# Antibody variants against the GAT domain of TOM1-like protein 7

The surface covered by this antibody Fv spanned two helices and their connecting loop in the GAT domain of Arabidopsis thaliana TOM1-like protein 7. It combined a cluster of acidic side chains with a patch of leucines.

Target sequence: EIESLSLSSLESMRNVMDLVNDMVQAVNPSDKSALKDELIVDLVEQCRSNQKKLIQMLTTTADEDVLARGLELNDSLQVVLARHDAIAS

Starting design: VH: QVQLVQSGAEVKKPGSSVKVSCKASGGTGNSYAIHWVRQAPGQGLEWIGRIIPVIGIANYNQKFKGRATITADKSTSTAYMELSSLRSEDTAVYYCARPDYLGDAPVIYWGQGTLVTVSS VL: QIQLTQSPSSLSASVGDRVTITCSASSSVSSVYWYQQKPGKAPKAWIYYTSRLQSGVPSRFSGSGSGTDYTLTISSLQPEDFATYYCQQSGYLPYTFGGGTKVEIK

Predicted structure:
Amino acid sequence: EIESLSLSSLESMRNVMDLVNDMVQAVNPSDKSALKDELIVDLVEQCRSNQKKLIQMLTTTADEDVLARGLELNDSLQVVLARHDAIAS
Amino acid sequence: QVQLVQSGAEVKKPGSSVKVSCKASGGTGNSYAIHWVRQAPGQGLEWIGRIIPVIGIANYNQKFKGRATITADKSTSTAYMELSSLRSEDTAVYYCARPDYLGDAPVIYWGQGTLVTVSS
Amino acid sequence: QIQLTQSPSSLSASVGDRVTITCSASSSVSSVYWYQQKPGKAPKAWIYYTSRLQSGVPSRFSGSGSGTDYTLTISSLQPEDFATYYCQQSGYLPYTFGGGTKVEIK
Repeated sequence: EIESLSLSSLESMRNVMDLVNDMVQAVNPSDKSALKDELIVDLVEQCRSNQKKLIQMLTTTADEDVLARGLELNDSLQVVLARHDAIAS
Repeated sequence: QVQLVQSGAEVKKPGSSVKVSCKASGGTGNSYAIHWVRQAPGQGLEWIGRIIPVIGIANYNQKFKGRATITADKSTSTAYMELSSLRSEDTAVYYCARPDYLGDAPVIYWGQGTLVTVSS
Repeated sequence: QIQLTQSPSSLSASVGDRVTITCSASSSVSSVYWYQQKPGKAPKAWIYYTSRLQSGVPSRFSGSGSGTDYTLTISSLQPEDFATYYCQQSGYLPYTFGGGTKVEIK
């Protein structure tokens, strides 16, 4: 549940992102079949969903420290998803 | 090292507007926002507002809502604060401040300040 | 809006003295920041998250507190510590600063 932006929800989102990042970094760029694995596909879609929710919640976040951590996570999500998309194309 | 360079001092008449610029140079860091803070002569610090360019929003101290407009131009790394309907009590040094968030240790860079004097 | 009341508004102390500045919030905040400002200069970030020193800040400075009550302490005042110190809260909009504490050295 990510209806309010909190340190625990940011941690949860980061954990999923880190797992995806590890999986993507382990893929041989010349053999992309690993990216079609159901687990990776599901986790990548979770990262995309998390990013959309995060951006919405950031627009109403007053606490500067939570805002800063959320914006940093958003930047990291963008990098990880772009890395995945570059290999999957 | 990030440097924030602000536009020069201005003398304005009551009822007019002022637009102060704040250009970032040097390293870019992990800055996510630009804040504007002012300080009237001999007084303390007062937060005007912030802009968060990545998500395209600005938030304002209600005291200034309707008179203050904060914008950013990514292509020139420059932020602006415009204050309209100026009054003598708006005489202050106006600062931009840029948080740079790296890991757990935020760093906050400040511009040199822009004196805006409002007099008839 | 959360008001931050700093006390004292000014003080004079001798080199080597222990100096304590307080910052009292009108309702609970999670943490405060502290800034040092010297005459004619922009403020400098000094302490973040209540108690953590910014890079380059001497270890004679410390911060503490929670809820509504926060302090900045200088364990052994030095001539270069002459400045005005501001606390700030950034948990609730609009962000607010304390009124400042001017530290003068006798």

All structures and binding effects described here were computed, and none was measured. Numbering is sequential along each chain. H: and L: mark the binder's heavy and light chains, and target residues have no prefix. Each trial was made on the running best, initially the starting design, and compared with it.

## Trial 1

Given P to N at position H:99, the model expected diminished binding. This CDR-H3 proline had only grazed E64, and the variant could not be placed reliably on the target. Proline restricts the backbone, so it may have helped shape the loop.

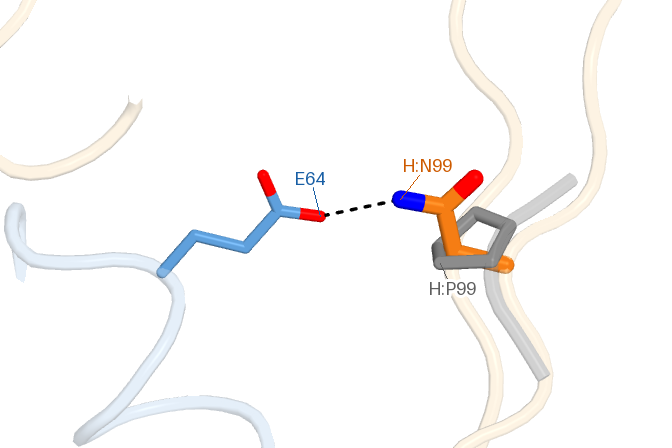
P to N at position H:99 near E64, with the old side chain gray, the new one orange and target residues blue. Throughout, dashed lines are the polar contacts of just the one model drawn; the discussion ignores those that don't recur across predictions.

## Trial 2

The variant with I to F at position H:55 was predicted to bind far worse. In CDR-H2, the isoleucine had rested against L58 and T59, whereas phenylalanine gave no dependable arrangement. Its rigid ring was perhaps too bulky for this spot.

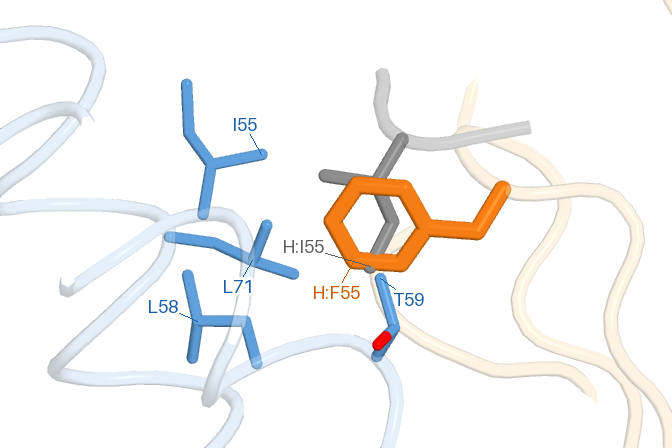
I to F at position H:55, with target residues I55, L58, T59 and L71.

## Trial 3

In CDR-L3, P to S at position L:94 greatly weakened predicted binding. The proline had no lasting contact with the target, and the variant's placement was uncertain. Its role may have been to position its neighbors L:L93 and L:Y95, which both reached the target.

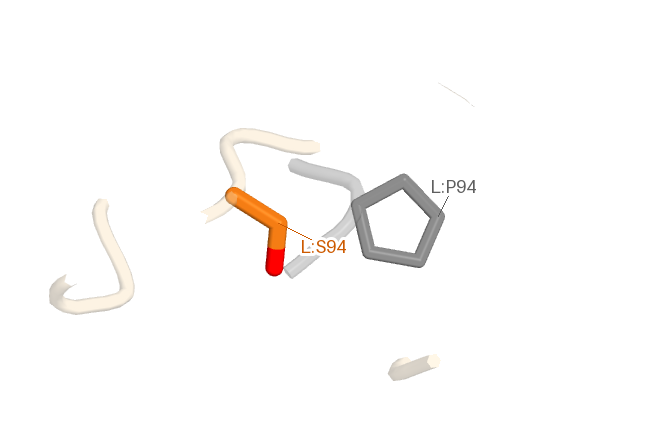
P to S at position L:94, with the old binder overlaid on the new pose.

## Trial 4

Binding was modelled for G to N at position H:103 with Y to H at position L:33, and the pair hurt it badly. H:G103 in CDR-H3 had made no consistent contact, while L:Y33 in CDR-L1 had hydrogen-bonded to D65. No trustworthy complex emerged. The shorter histidine may have missed D65, or CDR-H3 may have needed glycine's flexibility.

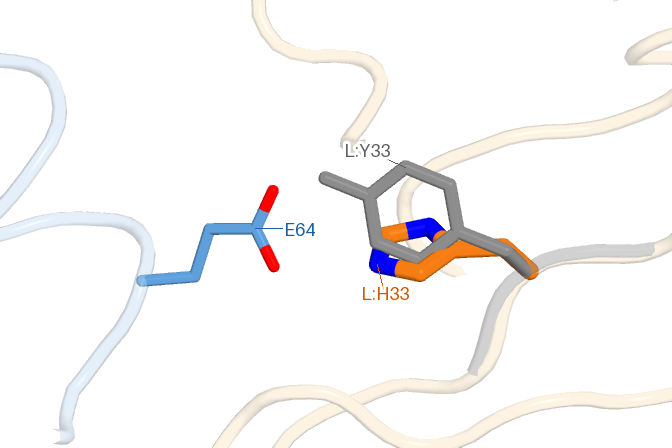
Y to H at position L:33 near E64, with the old binder overlaid on the new pose.

## Trial 5

Changing I to T at position H:57 left the modelled complex about as stable. The CDR-H2 isoleucine had leaned on T59, which the smaller threonine only brushed. H:I55 also lost its contact with T59, while H:Y101 gained a hydrogen bond to D65, possibly compensating. The starting design remained the running best.

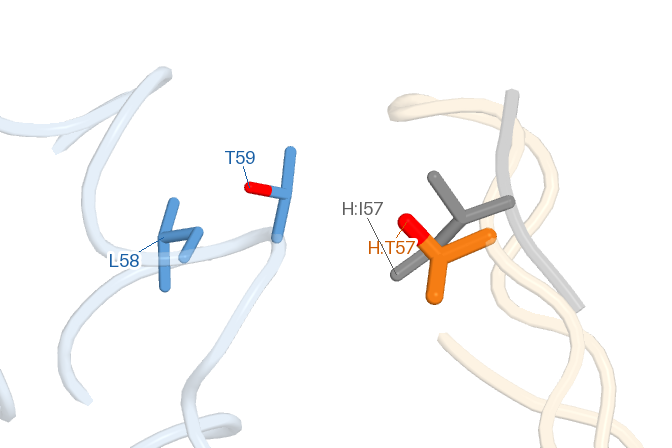
I to T at position H:57, beside L58 and T59.

## Trial 6

Given I to L at position H:55, the model expected improved binding, and the edit was carried forward. Isoleucine had touched L58 and T59, whereas leucine lay against L58 and L71. Taken with the phenylalanine result, this suggested that the leucine patch rewarded shape as well as hydrophobicity.

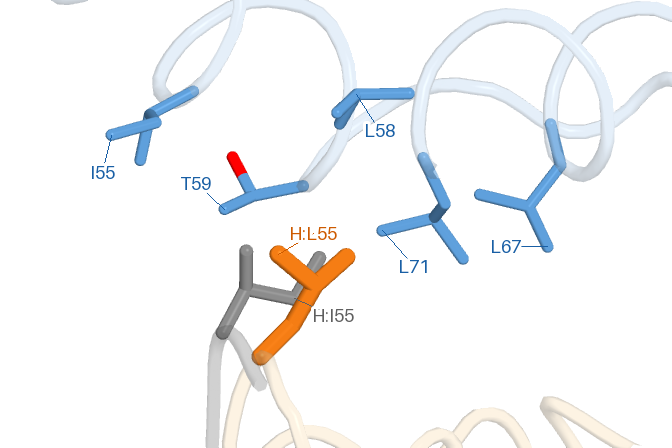
I to L at position H:55, with target residues I55, L58, T59, L67 and L71.

## Trial 7

The variant with Y to V at position L:95 was predicted to bind far worse. The CDR-L3 tyrosine had hydrogen-bonded to the backbones of A62 and E64 and to the E64 side chain, while also packing against E64. Valine has neither that reach nor a hydroxyl, which probably explained why no reliable binding geometry appeared.

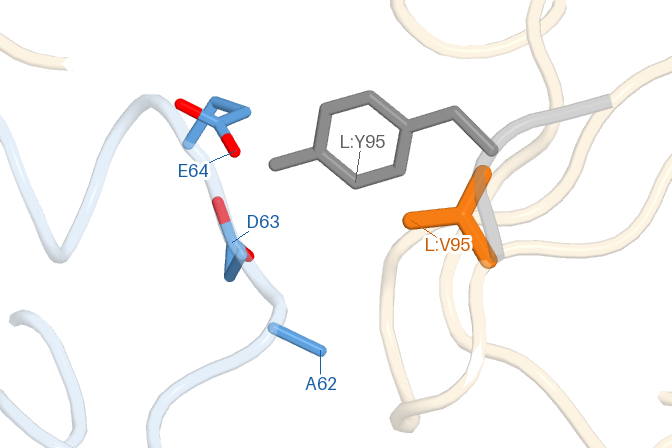
Y to V at position L:95, beside A62, D63 and E64.

## Trial 8

Together, A to N at position H:33 and Y to R at position L:49 weakened predicted binding. In CDR-H1, asparagine turned a faint contact with E64 into a hydrogen bond. In CDR-L2, arginine replaced tyrosine's hydrogen bond and packing at D65 with a salt bridge, but sat close to R69. Charge repulsion or crowding around E64 may have outweighed the new bonds.

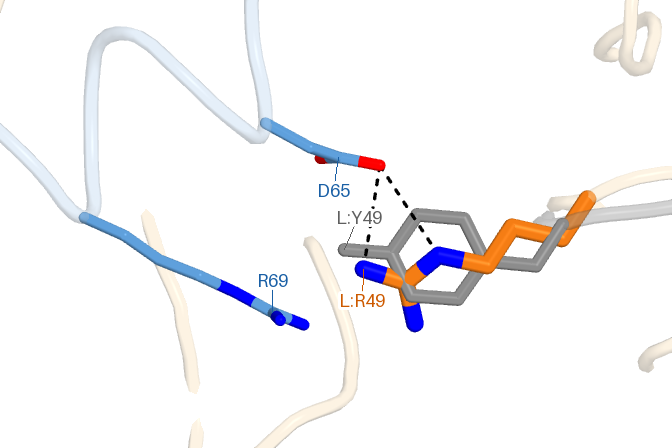
Y to R at position L:49, beside D65 and R69.

## Trial 9

Binding was modelled for V to I at position H:54 with G to S at position L:91, and the pair helped, becoming part of the running best. In CDR-H2, valine's packing against L71 gave way to slight contacts with L71 and N74. In CDR-L3, serine grazed A62 and D63 as glycine had. L:S30 gained a hydrogen bond to D63, and L:Y49 lost one to D65. These shifts did not clearly explain the gain.

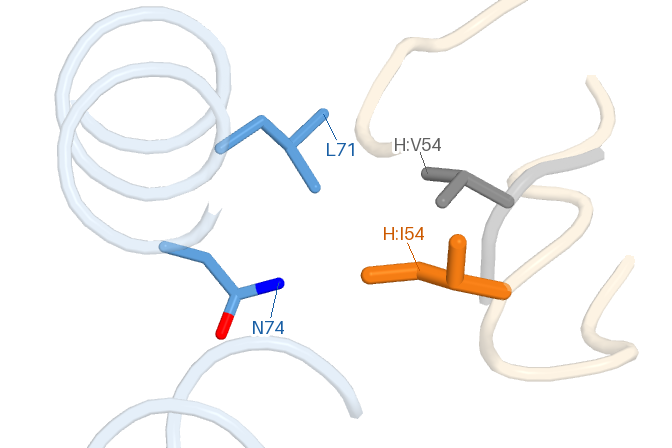
V to I at position H:54, beside L71 and N74.

## Trial 10

Changing S to N at position H:31 destabilized the modelled complex. The CDR-H1 serine had touched L71 and hydrogen-bonded to N74 and D75. Asparagine kept the L71 contact and the side-chain bond to D75, but the N74 bond disappeared, as did backbone bonds from H:30 and H:31 to D75. Although H:R50 and H:Y101 found new contacts, the longer side chain seemed a poorer fit.

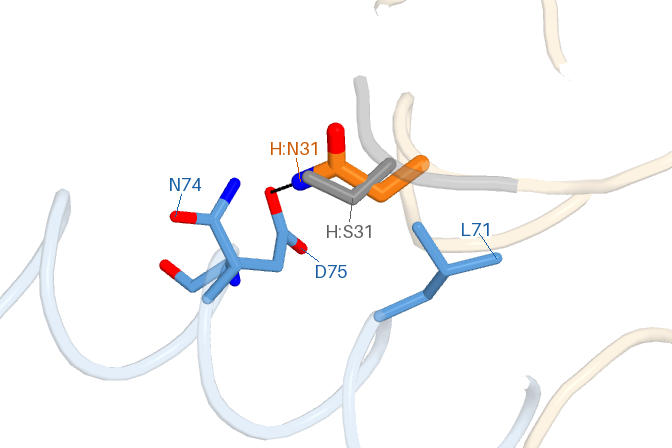
S to N at position H:31, beside L71, N74 and D75.

## Trial 11

Given Y to I at position H:32 and L to W at position L:93, the model expected sharply diminished binding. The CDR-H1 tyrosine had skimmed L71, and the CDR-L3 leucine had rested on A62. The variant could not be positioned with confidence. Tryptophan may have crowded the target's loop, though either edit could have been responsible.

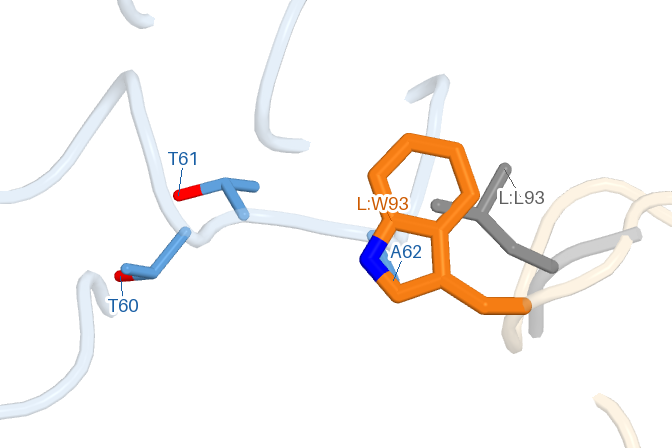
L to W at position L:93, beside T60, T61 and A62.

## Trial 12

For the variant with G to H at position H:29 and S to R at position L:91, predicted binding was probably worse. Histidine lost glycine's faint contact with D75. Arginine formed a backbone-to-backbone bond with D63, which serine had only grazed, and H:D104 gained a salt bridge to R69. However, H:N30 and H:S31 lost hydrogen bonds at the N74 and D75 site, suggesting a disturbed CDR-H1.

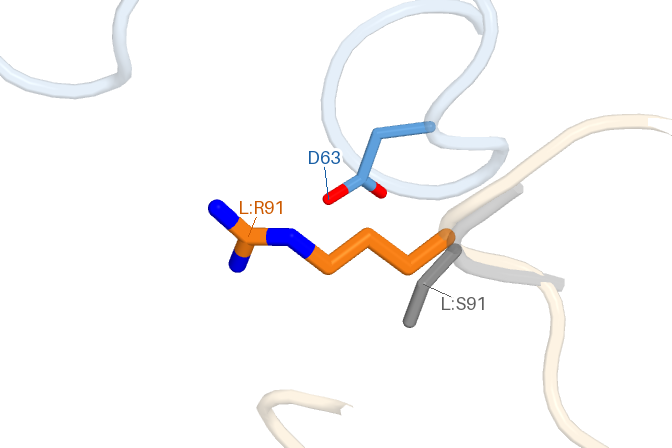
S to R at position L:91, beside D63.

## Trial 13

In combination, S to T at position H:31 and S to L at position L:90 weakened predicted binding. The CDR-L3 leucine kept serine's backbone bond to E64 and added packing there. Threonine still bonded to D75, but contact with L71 and N74 was lost, along with the backbone bonds from H:30 and H:31 to D75. The resemblance to trial 10 pointed toward H:31, without isolating it.

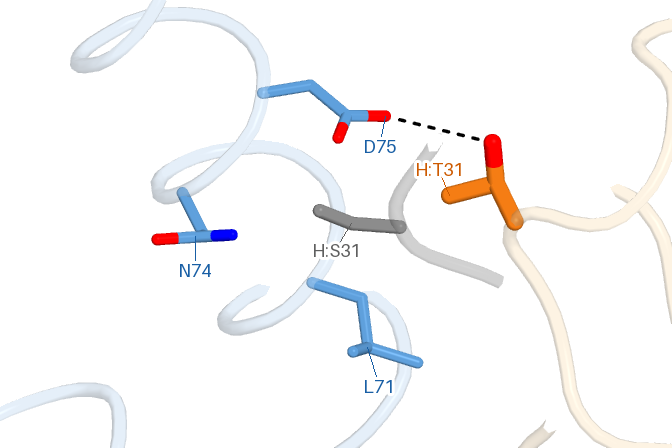
S to T at position H:31, beside L71, N74 and D75.

## Trial 14

Binding was modelled for Y to K at position L:49 with S to Y at position L:91, and it suffered greatly. L:Y49 had lain against D65 and hydrogen-bonded to R69, while L:S91 had lightly touched A62 and D63. The new geometry was too uncertain to interpret, but lysine may have repelled R69, or the added tyrosine may have lacked room.

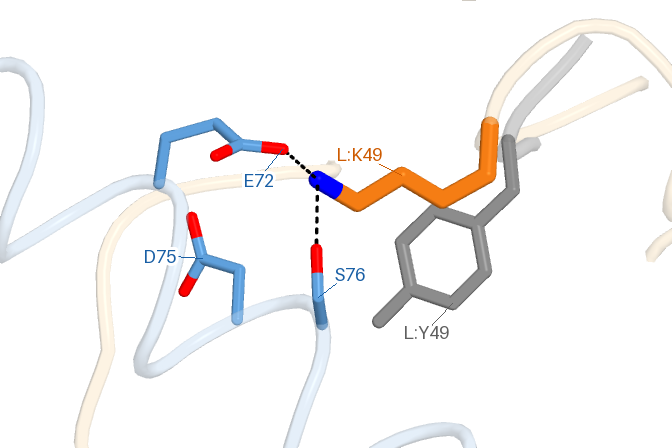
Y to K at position L:49, with E72, D75 and S76 drawn and the old binder overlaid on the new pose.

## Trial 15

Changing Y to Q at position L:49 and Y to T at position L:92 slightly stabilized the modelled complex, and both edits were kept. Glutamine still packed against D65 and hydrogen-bonded to it instead of R69. In CDR-L3, threonine just reached A62, where tyrosine had made no regular contact. The gain may have been limited because H:R50 lost its salt bridge to E64 and L:R52 came near the similarly charged R69.

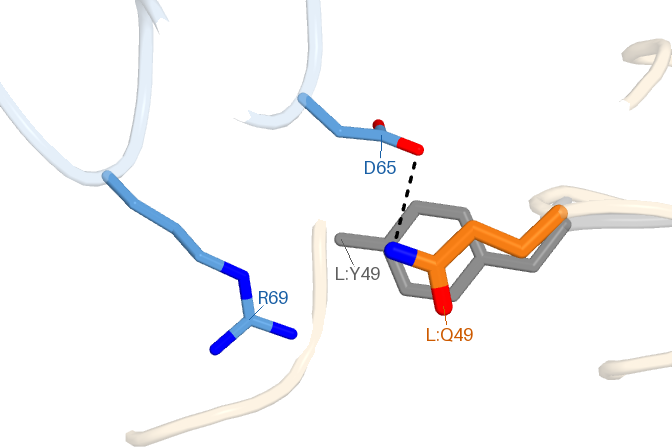
Y to Q at position L:49, beside D65 and R69.

## Trial 16

Given N to S at position H:30 and S to G at position L:91, the model expected essentially unaltered binding, and neither edit was kept. In CDR-H1, serine retained the backbone bond to D75 and added a side-chain bond. Glycine at L:91 still grazed A62 and D63. H:R50 regained its salt bridge to E64 while L:S30 lost its bond to D63, so gains and losses may have cancelled.

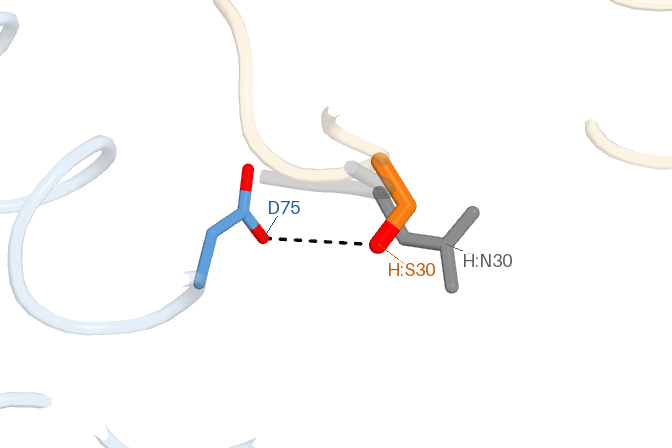
N to S at position H:30, beside D75.

## The overall best and what the target favored

The best design came from trial 15: VH: QVQLVQSGAEVKKPGSSVKVSCKASGGTGNSYAIHWVRQAPGQGLEWIGRIIPILGIANYNQKFKGRATITADKSTSTAYMELSSLRSEDTAVYYCARPDYLGDAPVIYWGQGTLVTVSS VL: QIQLTQSPSSLSASVGDRVTITCSASSSVSSVYWYQQKPGKAPKAWIYQTSRLQSGVPSRFSGSGSGTDYTLTISSLQPEDFATYYCQQSSTLPYTFGGGTKVEIK

It carried V to I at position H:54, I to L at position H:55, Y to Q at position L:49, G to S at position L:91 and Y to T at position L:92. Only the H:55 edit had been tested alone. Predicted binding was far better than at the start, with moderate confidence in the interface.

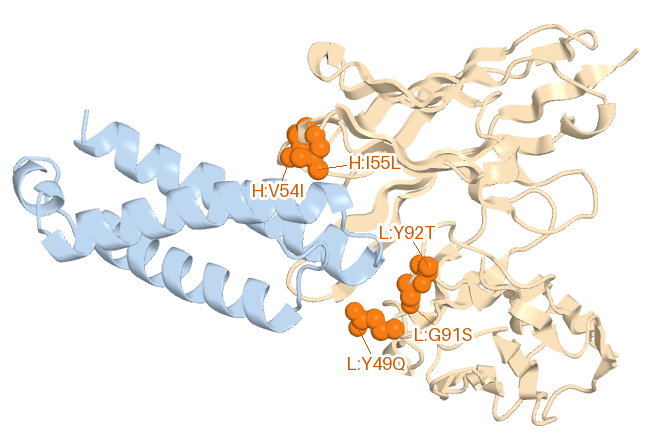
The final complex, with the target pale blue, the binder pale orange and side chains that differ from the start as orange spheres.

The predictions favored hydrogen bonds to the acidic cluster. Tyrosine at L:95, histidine at H:35 and the L:90 backbone held E64, while an uncharged polar residue at L:49 met D65. The hydrophobic patch suited aliphatic side chains, with H:I52 against L67 and L71, and H:L55 finally against L58 and T59. Farther along the helix, H:Y101 covered A68 and R69, and a small serine at H:31 best engaged N74 and D75.

The predictions also favored keeping the prolines at H:99 and L:94, and avoiding phenylalanine at H:55, valine at L:95 and larger residues at H:31. Positive charge at L:49, near R69, and bulky residues at L:91 or L:93 looked unfavorable too, although that evidence came only from paired edits.